# Designing a minibinder against an Actinocatenispora anti-sigma factor antagonist

The target is an anti-sigma factor antagonist from Actinocatenispora, or possibly one domain of it.

Target sequence: MSRPTFELARADRDELAVLTVSGDIDVDTAWRLREELTTALAERDAVVEMSGVDFLDSTGLGVLVAGYQQGRNSGHRLAIAAAPRRVLDILELTQLTTIFNLYPDLDEAIEALLGSASSAG

Starting binder sequence: NIEERIENLKEIIDILRERIKELEREQKDNGKGNSSVIKLLKHVIEFVEPELKEVEKEFKKKKD

Here is the predicted structure of the unmutated complex.
């Protein structure tokens, strides 16, 4: 049986970019996430929905950090939604939970960003 | 603004380095096996650090 394929889709909701990513985020695939994430965060706040992610290595983690930096440079926020337990464990051990805005599902992430948009300054 | 980019990059690198120090301290004090997460964090710093050096170079040229 073939390995699960990396998939990445963007579907904006209101003024938010929503990136849905699944499969393995590693050296072979992380560049695609990097491109979409930096493009979105240059224009608007973004949510990365990770419920379908099977694997995240240091390259993938670096891409998320790079996206966060792009958002800070552009005045936009990055939220992570529905990260699986294995991803959450890595984020907790690295303390990147202090950097990323984490939400248990996509709807909560969207509501949080839309509820506080523009007033955060 | 190039100064804000430098500050933002320094801040994220400082956060990662402080976490590494905490994990190293725990490993030393309690024998906790943190080696793999420390290596992961060091790799993330290596991913980010070249951008900081590039932006600092650009800032130095503009001051001249």
């Amino acid at each position: 049986m073939s390995r699960p394929t990396f998939e990445l889709a963007r579907a904006d909701r209101d003024e938010l970019a929503v990136l849905t990513v699944s499969g393995d985020i590693d050296v072979d695939t992380a560049w695609r996430l990097r491109e979409e994430l930096t493009t979105a965060l240059a224009e608007r706040d973004a949510v990365v929905e990770m419920s379908g992610v099977d694997f995240l290595d240091s390259t993938g983690l670096g891409v998320l950090v790079a996206g966060y930096q792009q958002g800070r440079n552009s005045g936009h926020r990055l939220a992570i939604a529905a990260a699986p337990r294995r991803v959450l464990d890595i984020l907790e051990l690295t303390q990147l939970t202090t950097i990323f805005n984490l939400y248990p599902d996509l709807d909560e992430a969207i509501e949080a960003l839309l509820g506080s948009a523009s007033s955060a300054g | 603004n190039i100064e804000e980019r430098i500050e933002n990059l320094k801040e994220i690198i400082d956060i990662l380095r402080e976490r590494i120090k905490e994990l190293e301290r725990e490993q030393k004090d309690n024998g906790k096996g943190n080696s793999s997460v420390i290596k992961l964090l060091k790799h993330v710093i290596e991913f980010v650090e070249p951008e900081l050096k590039e932006v600092e170079k650009e800032f130095k040229k503009k001051k001249d």

Every structure and every effect on binding described here comes from computer prediction, with nothing measured.

## Along the binder's two helices

What happens when F47L puts a smaller side chain on the binder's second helix? The variant scores below the starting design, which remains the template, the best design so far. Phe47 lies against the target's Gly62 and Val63, whereas the leucine variant cannot be placed reliably. Glycine leaves an open patch on a helix, and a flat ring probably covers it better than a branched side chain.

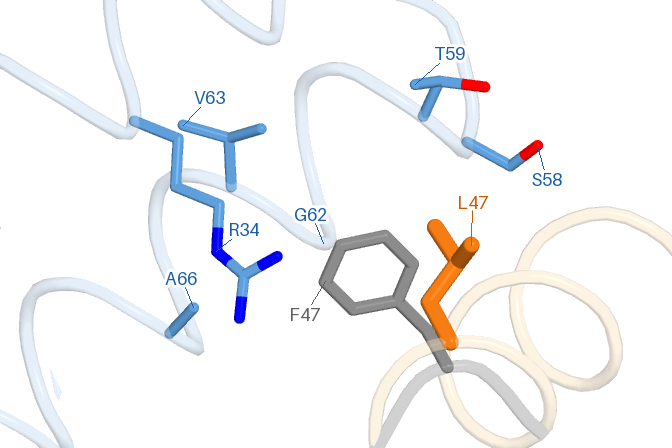
F47L near Gly62 and Val63, with the old side chain in gray, the new one in orange and the target's residues in blue. The close-ups each come from a single predicted structure, whose polar contacts are dashed; the text counts only contacts that most of the models share.

How does the binder take L23W, late in its first helix? This edit is expected to reduce affinity. Leu23 only grazes the target's Leu93, and with tryptophan the binder's position becomes uncertain. A marginal contact need not mean there is room for a large ring.

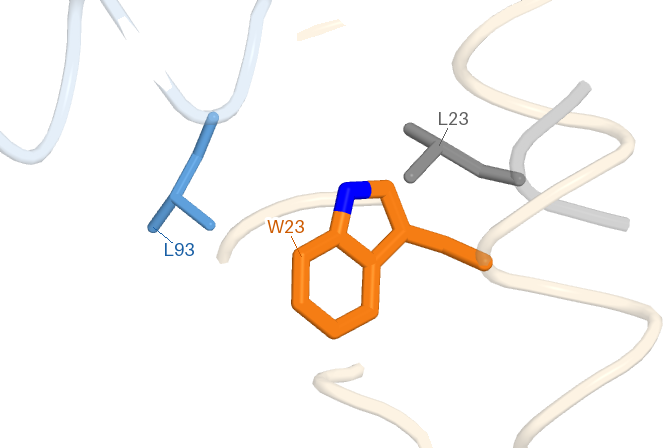
L23W beside the target's Leu93.

And R19I, which trades a charge for a hydrophobic branch one turn earlier? The modelled interaction gets weaker. Arg19 hydrogen-bonds to the backbone of the target's Leu93 and rests against Thr94 and Gln95. Isoleucine is shorter and cannot donate that bond, which may be why no dependable binding arrangement emerges.

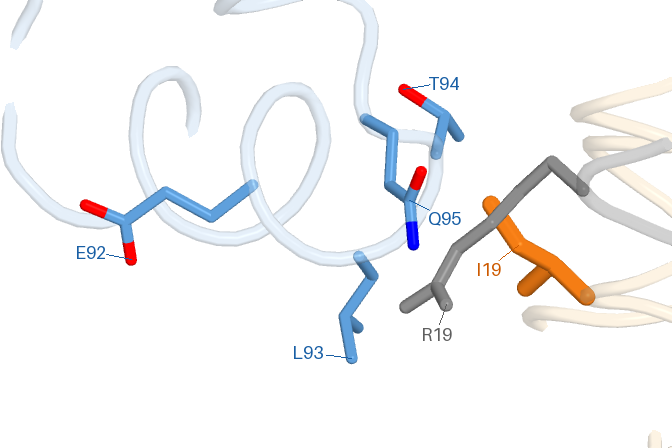
R19I with the target's Leu93, Thr94 and Gln95.

What does L9W do, nearer the start of the same helix? It scores far above the template and is carried forward. Leu9 touches only the target's Gln69, while Trp9 spreads across Ala66, Gln69 and Gln70. The broad indole ring probably suits the small alanine and the flanks of the glutamines. The binder's Asn8 stops packing against the target's Arg72, apparently at little cost.

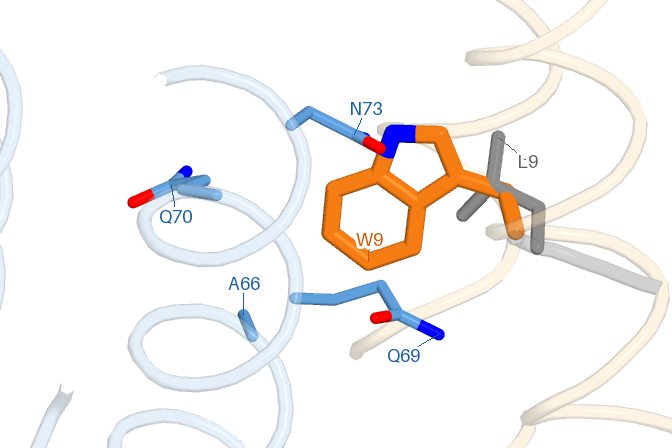
L9W with the target's Ala66, Gln69, Gln70 and Asn73.

Suppose W9A now cuts that side chain down to a methyl group? The modelled interaction becomes much weaker, so Trp9 stays. Alanine cannot span the target's Ala66, Gln69 and Gln70, and the complex has no trustworthy geometry. Taken with the leucine result, this suggests that position 9 rewards surface coverage.

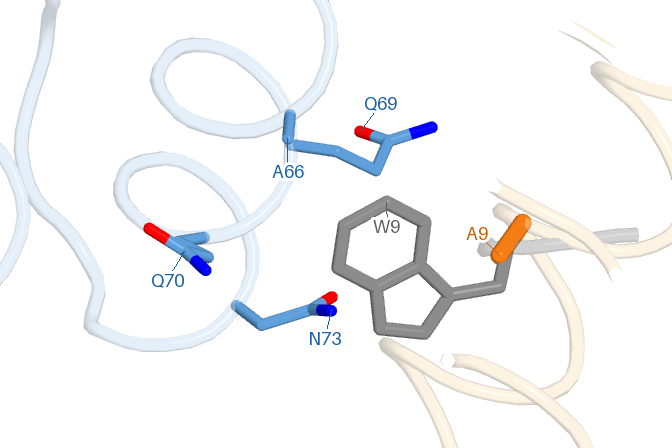
W9A, laid onto the earlier design's pose, near the target's Ala66, Gln69 and Gln70.

## The second helix and the surface around target Leu61

How does L40H fare on the second helix? It scores below the template. Leu40 sits against the target's Ser58 and Leu61, whereas His40 keeps Ser58 but meets Ile90 in place of Leu61. A polar ring is probably a poorer partner than leucine for these greasy side chains.

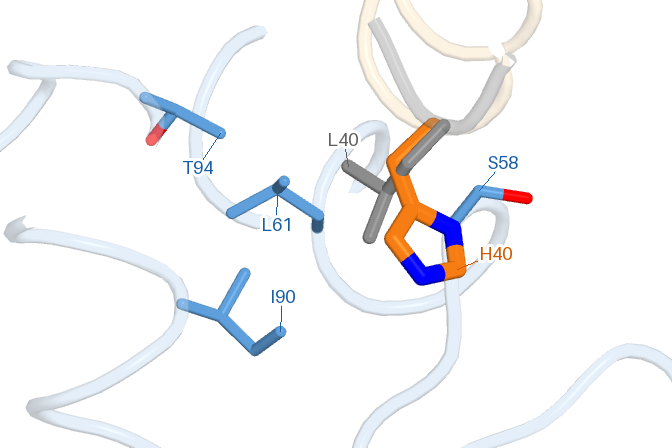
L40H among the target's Ser58, Leu61 and Ile90.

What about L41Y, one residue along? A large drop in affinity is expected. Leu41 nestles against the target's Thr94, and the tyrosine variant finds no convincing placement. The longer, stiffer side chain may crowd a spot that leucine already fills.

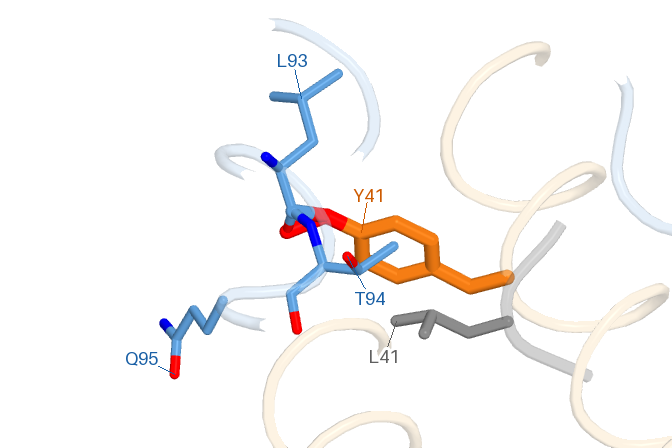
L41Y near the target's Leu93, Thr94 and Gln95.

What comes of adding a single carbon with V44L? The variant scores about level with the template, and the edit is not kept. Val44 touches the target's Ser58, Leu61, Gly62 and Val65, while Leu44 retains just Leu61 and Val65. Elsewhere, the binder's Asn8 regains its packing on the target's Arg72, and Trp9 slips off Gln70. The extra bulk seems to shift contacts for no net gain.

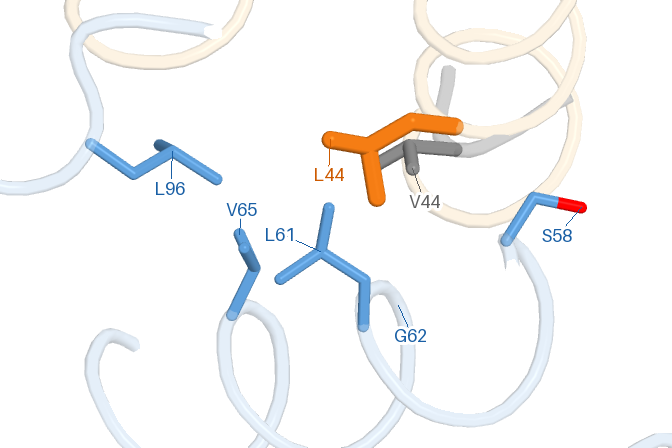
V44L facing the target's Ser58, Leu61, Gly62 and Val65.

Does pairing V44L with S35A, at the start of the second helix, change anything? The modelled interaction is essentially unchanged, and the template keeps Ser35 and Val44. Neither serine nor alanine at position 35 holds a lasting contact with the target. Leu44 now touches only the target's Leu61, and the same shifts recur at the binder's Asn8 and Trp9.

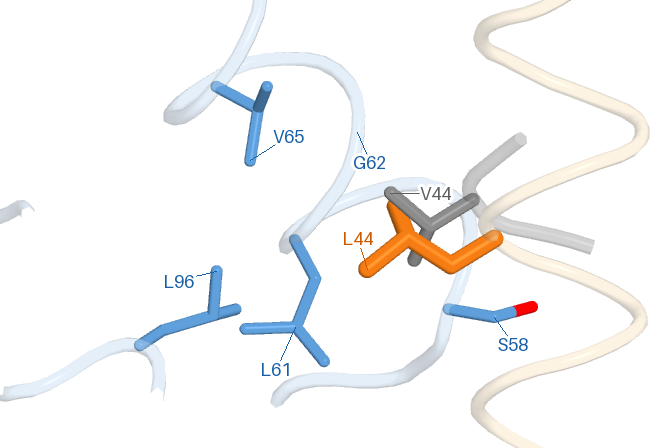
V44L, from the variant that also carries S35A, near the target's Leu61 and Val65.

## The first helix, from target Gln95 to Val65

What follows when E18K reverses a charge on the first helix? The edit is expected to enhance affinity and joins the template. Neither Glu18 nor Lys18 keeps steady hold of the target, so contacts do not explain the gain. Lysine might steady the helix through the binder's own Asp14 and Glu22, or suit the target's overall negative charge, but these are guesses.

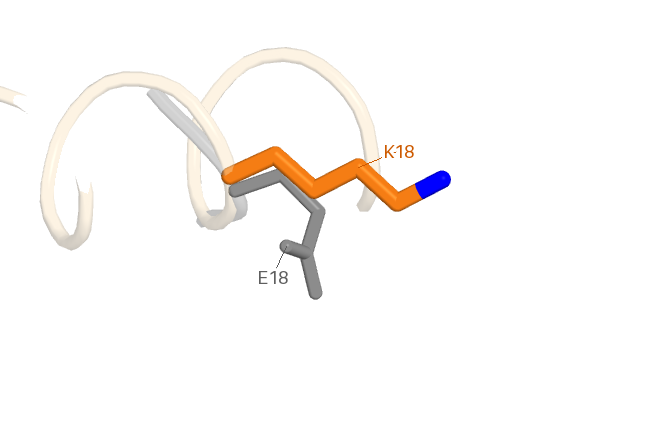
E18K, with no target residue close enough to be drawn.

Next door, what is the effect of removing the side chain with R19G? The variant scores far below the template. Arginine's hydrogen bond to the backbone of the target's Leu93 disappears, as does its packing on Thr94, and Gly19 merely brushes Gln95. Glycine may also loosen the helix. Since isoleucine loses ground here too, this position probably needs arginine's reach and hydrogen bonding.

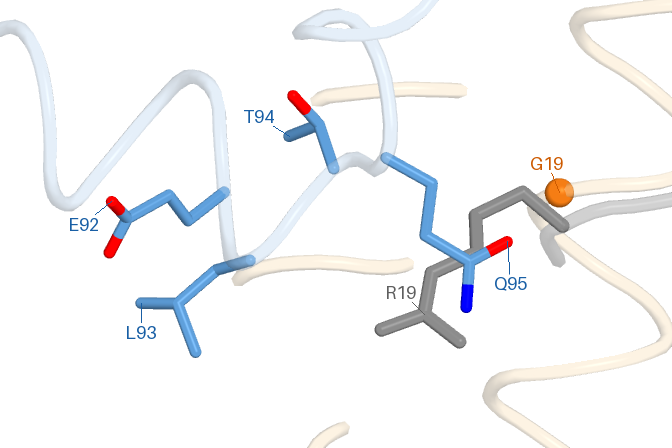
R19G with the target's Leu93, Thr94 and Gln95.

How do I15F on the first helix and K63Q near the binder's tail do together? The modelled interaction gets stronger, and both edits enter the template. Ile15 reaches only the target's Ile99, but Phe15 lies across Gln95, Leu96 and Ile99, a largely hydrophobic patch well suited to a ring. Position 63 has no stable target contact before or after. The phenylalanine is the more plausible contributor, though no trial separates the two.

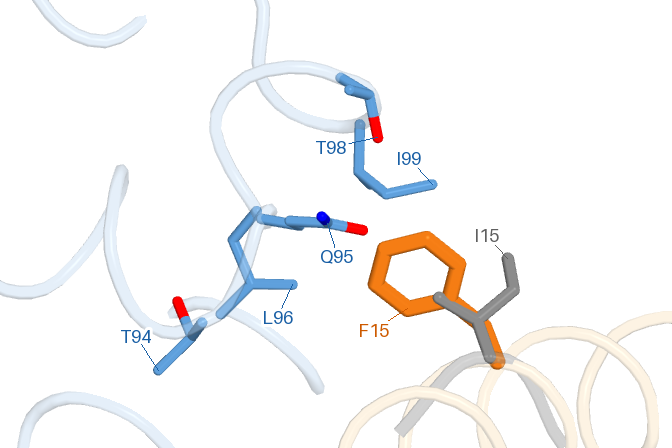
I15F against the target's Gln95, Leu96 and Ile99.

What does the same substitution do one turn earlier, as I12F? It is expected to reduce affinity sharply. Ile12 fits among the target's Val65, Gln69 and Ile99, and with phenylalanine the binder no longer settles into a credible position. Enclosed by residues from two target helices, this site probably lacks room for a ring.

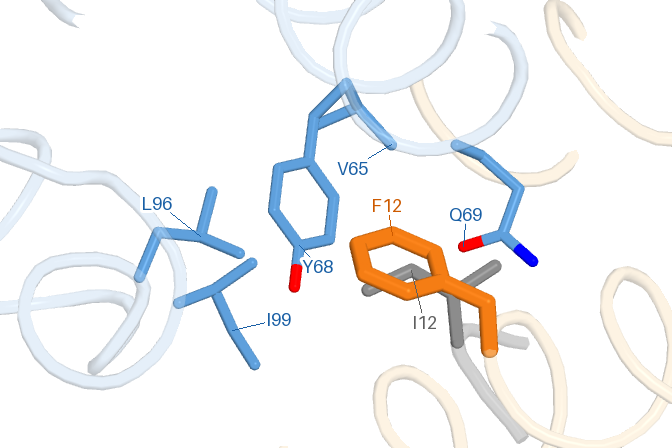
I12F among the target's Val65, Gln69 and Ile99.

## The polar edge at target Asn73 and the patch at Gly62

What happens when R5Y and N8D arrive together, early in the first helix? The pair scores far below the template. Tyr5 leans on the target's Asn73, as Arg5 does. Asn8 hydrogen-bonds to the target's Arg72 and Asn73 and has a backbone hydrogen bond with Gln69. Asp8 keeps the Asn73 bond and forms a salt bridge with Arg72, but the Gln69 bond goes, as does the one between the binder's Glu51 and the target's Gln70. A new salt bridge is no guarantee of a better design.

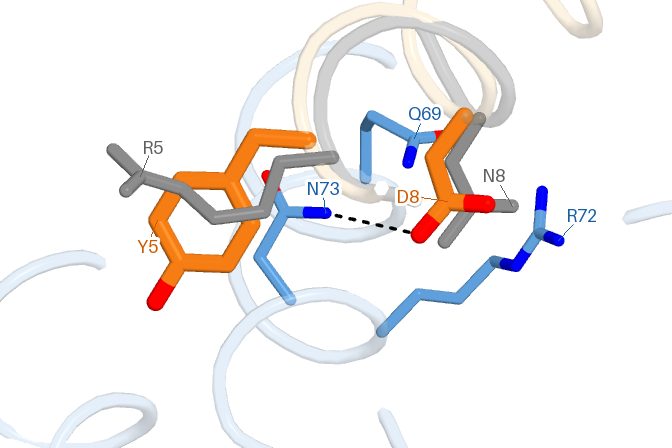
R5Y and N8D beside the target's Gln69, Arg72 and Asn73.

What does R5Y do alone? The modelled interaction weakens, though less than with the pair, which suggests that N8D adds a penalty of its own. Tyr5 still rests on the target's Asn73, while the binder's Val48 picks up the target's Ala66 and its Ile12 loses Val65. Arginine's charge or flexibility may suit this polar edge better, but the contacts give no clear answer.

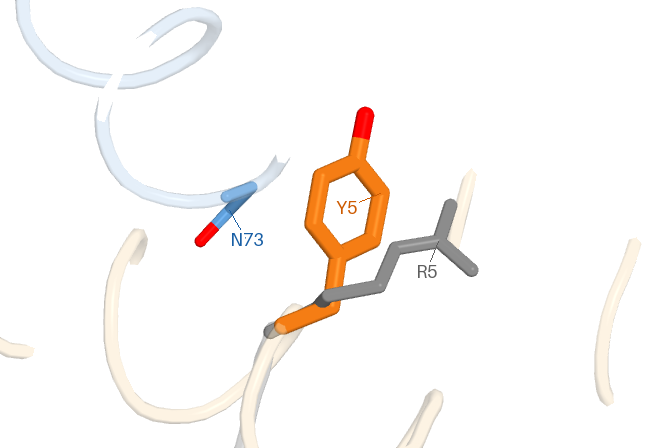
R5Y next to the target's Asn73.

How does V44L behave now that the template carries Phe15, Lys18 and Gln63? This time it scores below the template, and Val44 stays. Leu44 holds on to the target's Leu61 but gives up Ser58, Gly62 and Val65. The binder's Val48 also leaves the target's Val65, and its Glu51 loses the hydrogen bond to Gln70. Leucine may nudge the second helix away, a shift the earlier template seems to tolerate better.

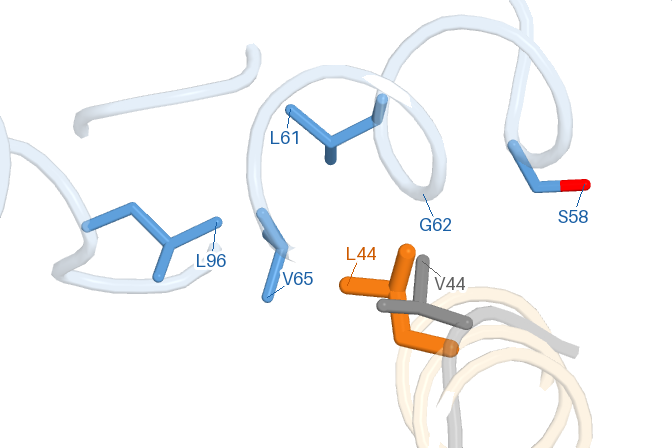
V44L near the target's Ser58, Leu61, Gly62 and Val65.

And if R5Y is combined with F59Y, far along the second helix? The combination is expected to reduce affinity, so the template stands. Tyr5 adds a hydrogen bond to the backbone of the target's Asn73 while still resting on that residue, and the binder's Val48 again reaches the target's Ala66. Position 59 stays out of regular contact with either ring. The added contacts do not explain the loss, but it agrees with the result for R5Y alone.

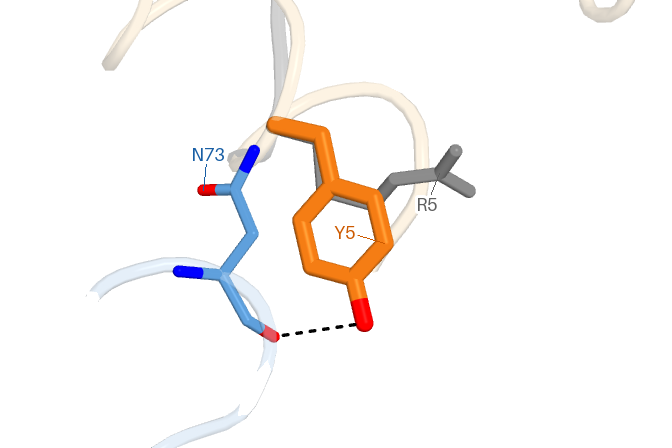
R5Y, from the variant that also carries F59Y, beside the target's Asn73.

## What this target wants from a binder

The best design carries L9W, I15F, E18K and K63Q. It scores far above the starting design, and its interface is predicted with confidence.

Final binder sequence: NIEERIENWKEIIDFLRKRIKELEREQKDNGKGNSSVIKLLKHVIEFVEPELKEVEKEFKKKQD

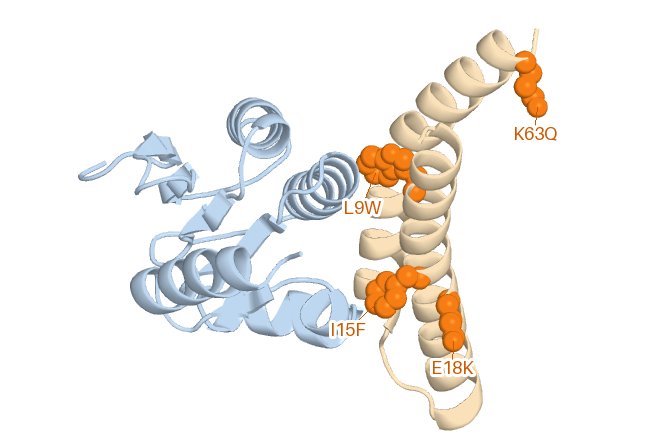
The whole final complex, with the target in pale blue, the binder in pale orange and the side chains that differ from the start as orange spheres.

The predictions favor broad aromatic side chains where the target's surface appears open: binder Trp9 over Ala66, Gln69 and Gln70, and binder Phe47 over Gly62 and Val63. Binder Phe15, across Gln95, Leu96 and Ile99, fits the pattern, although its gain comes only in company with Gln63. Between the rings, the preference is for aliphatic residues at the binder's Ile12, Leu40, Leu41 and Val44, which meet the target's Leu61, Val65, Thr94 and Ile99.

At the edges, the predictions favor polar side chains. Binder Arg19 bonds to the backbone of the target's Leu93, and binder Arg5 and Asn8 engage the target around Arg72 and Asn73. The binder's Glu11 and Glu51, both untested, pair with the target's Arg72 and Gln70. Lysine is preferred to glutamate at binder position 18 despite making no steady contact.

On this computed evidence, the changes to avoid in the binder are shrinking positions 9, 19 or 47, putting large rings at 5, 12, 23 or 41, and placing histidine at 40 or, probably, aspartate at 8. Leucine at 44 is neutral at best.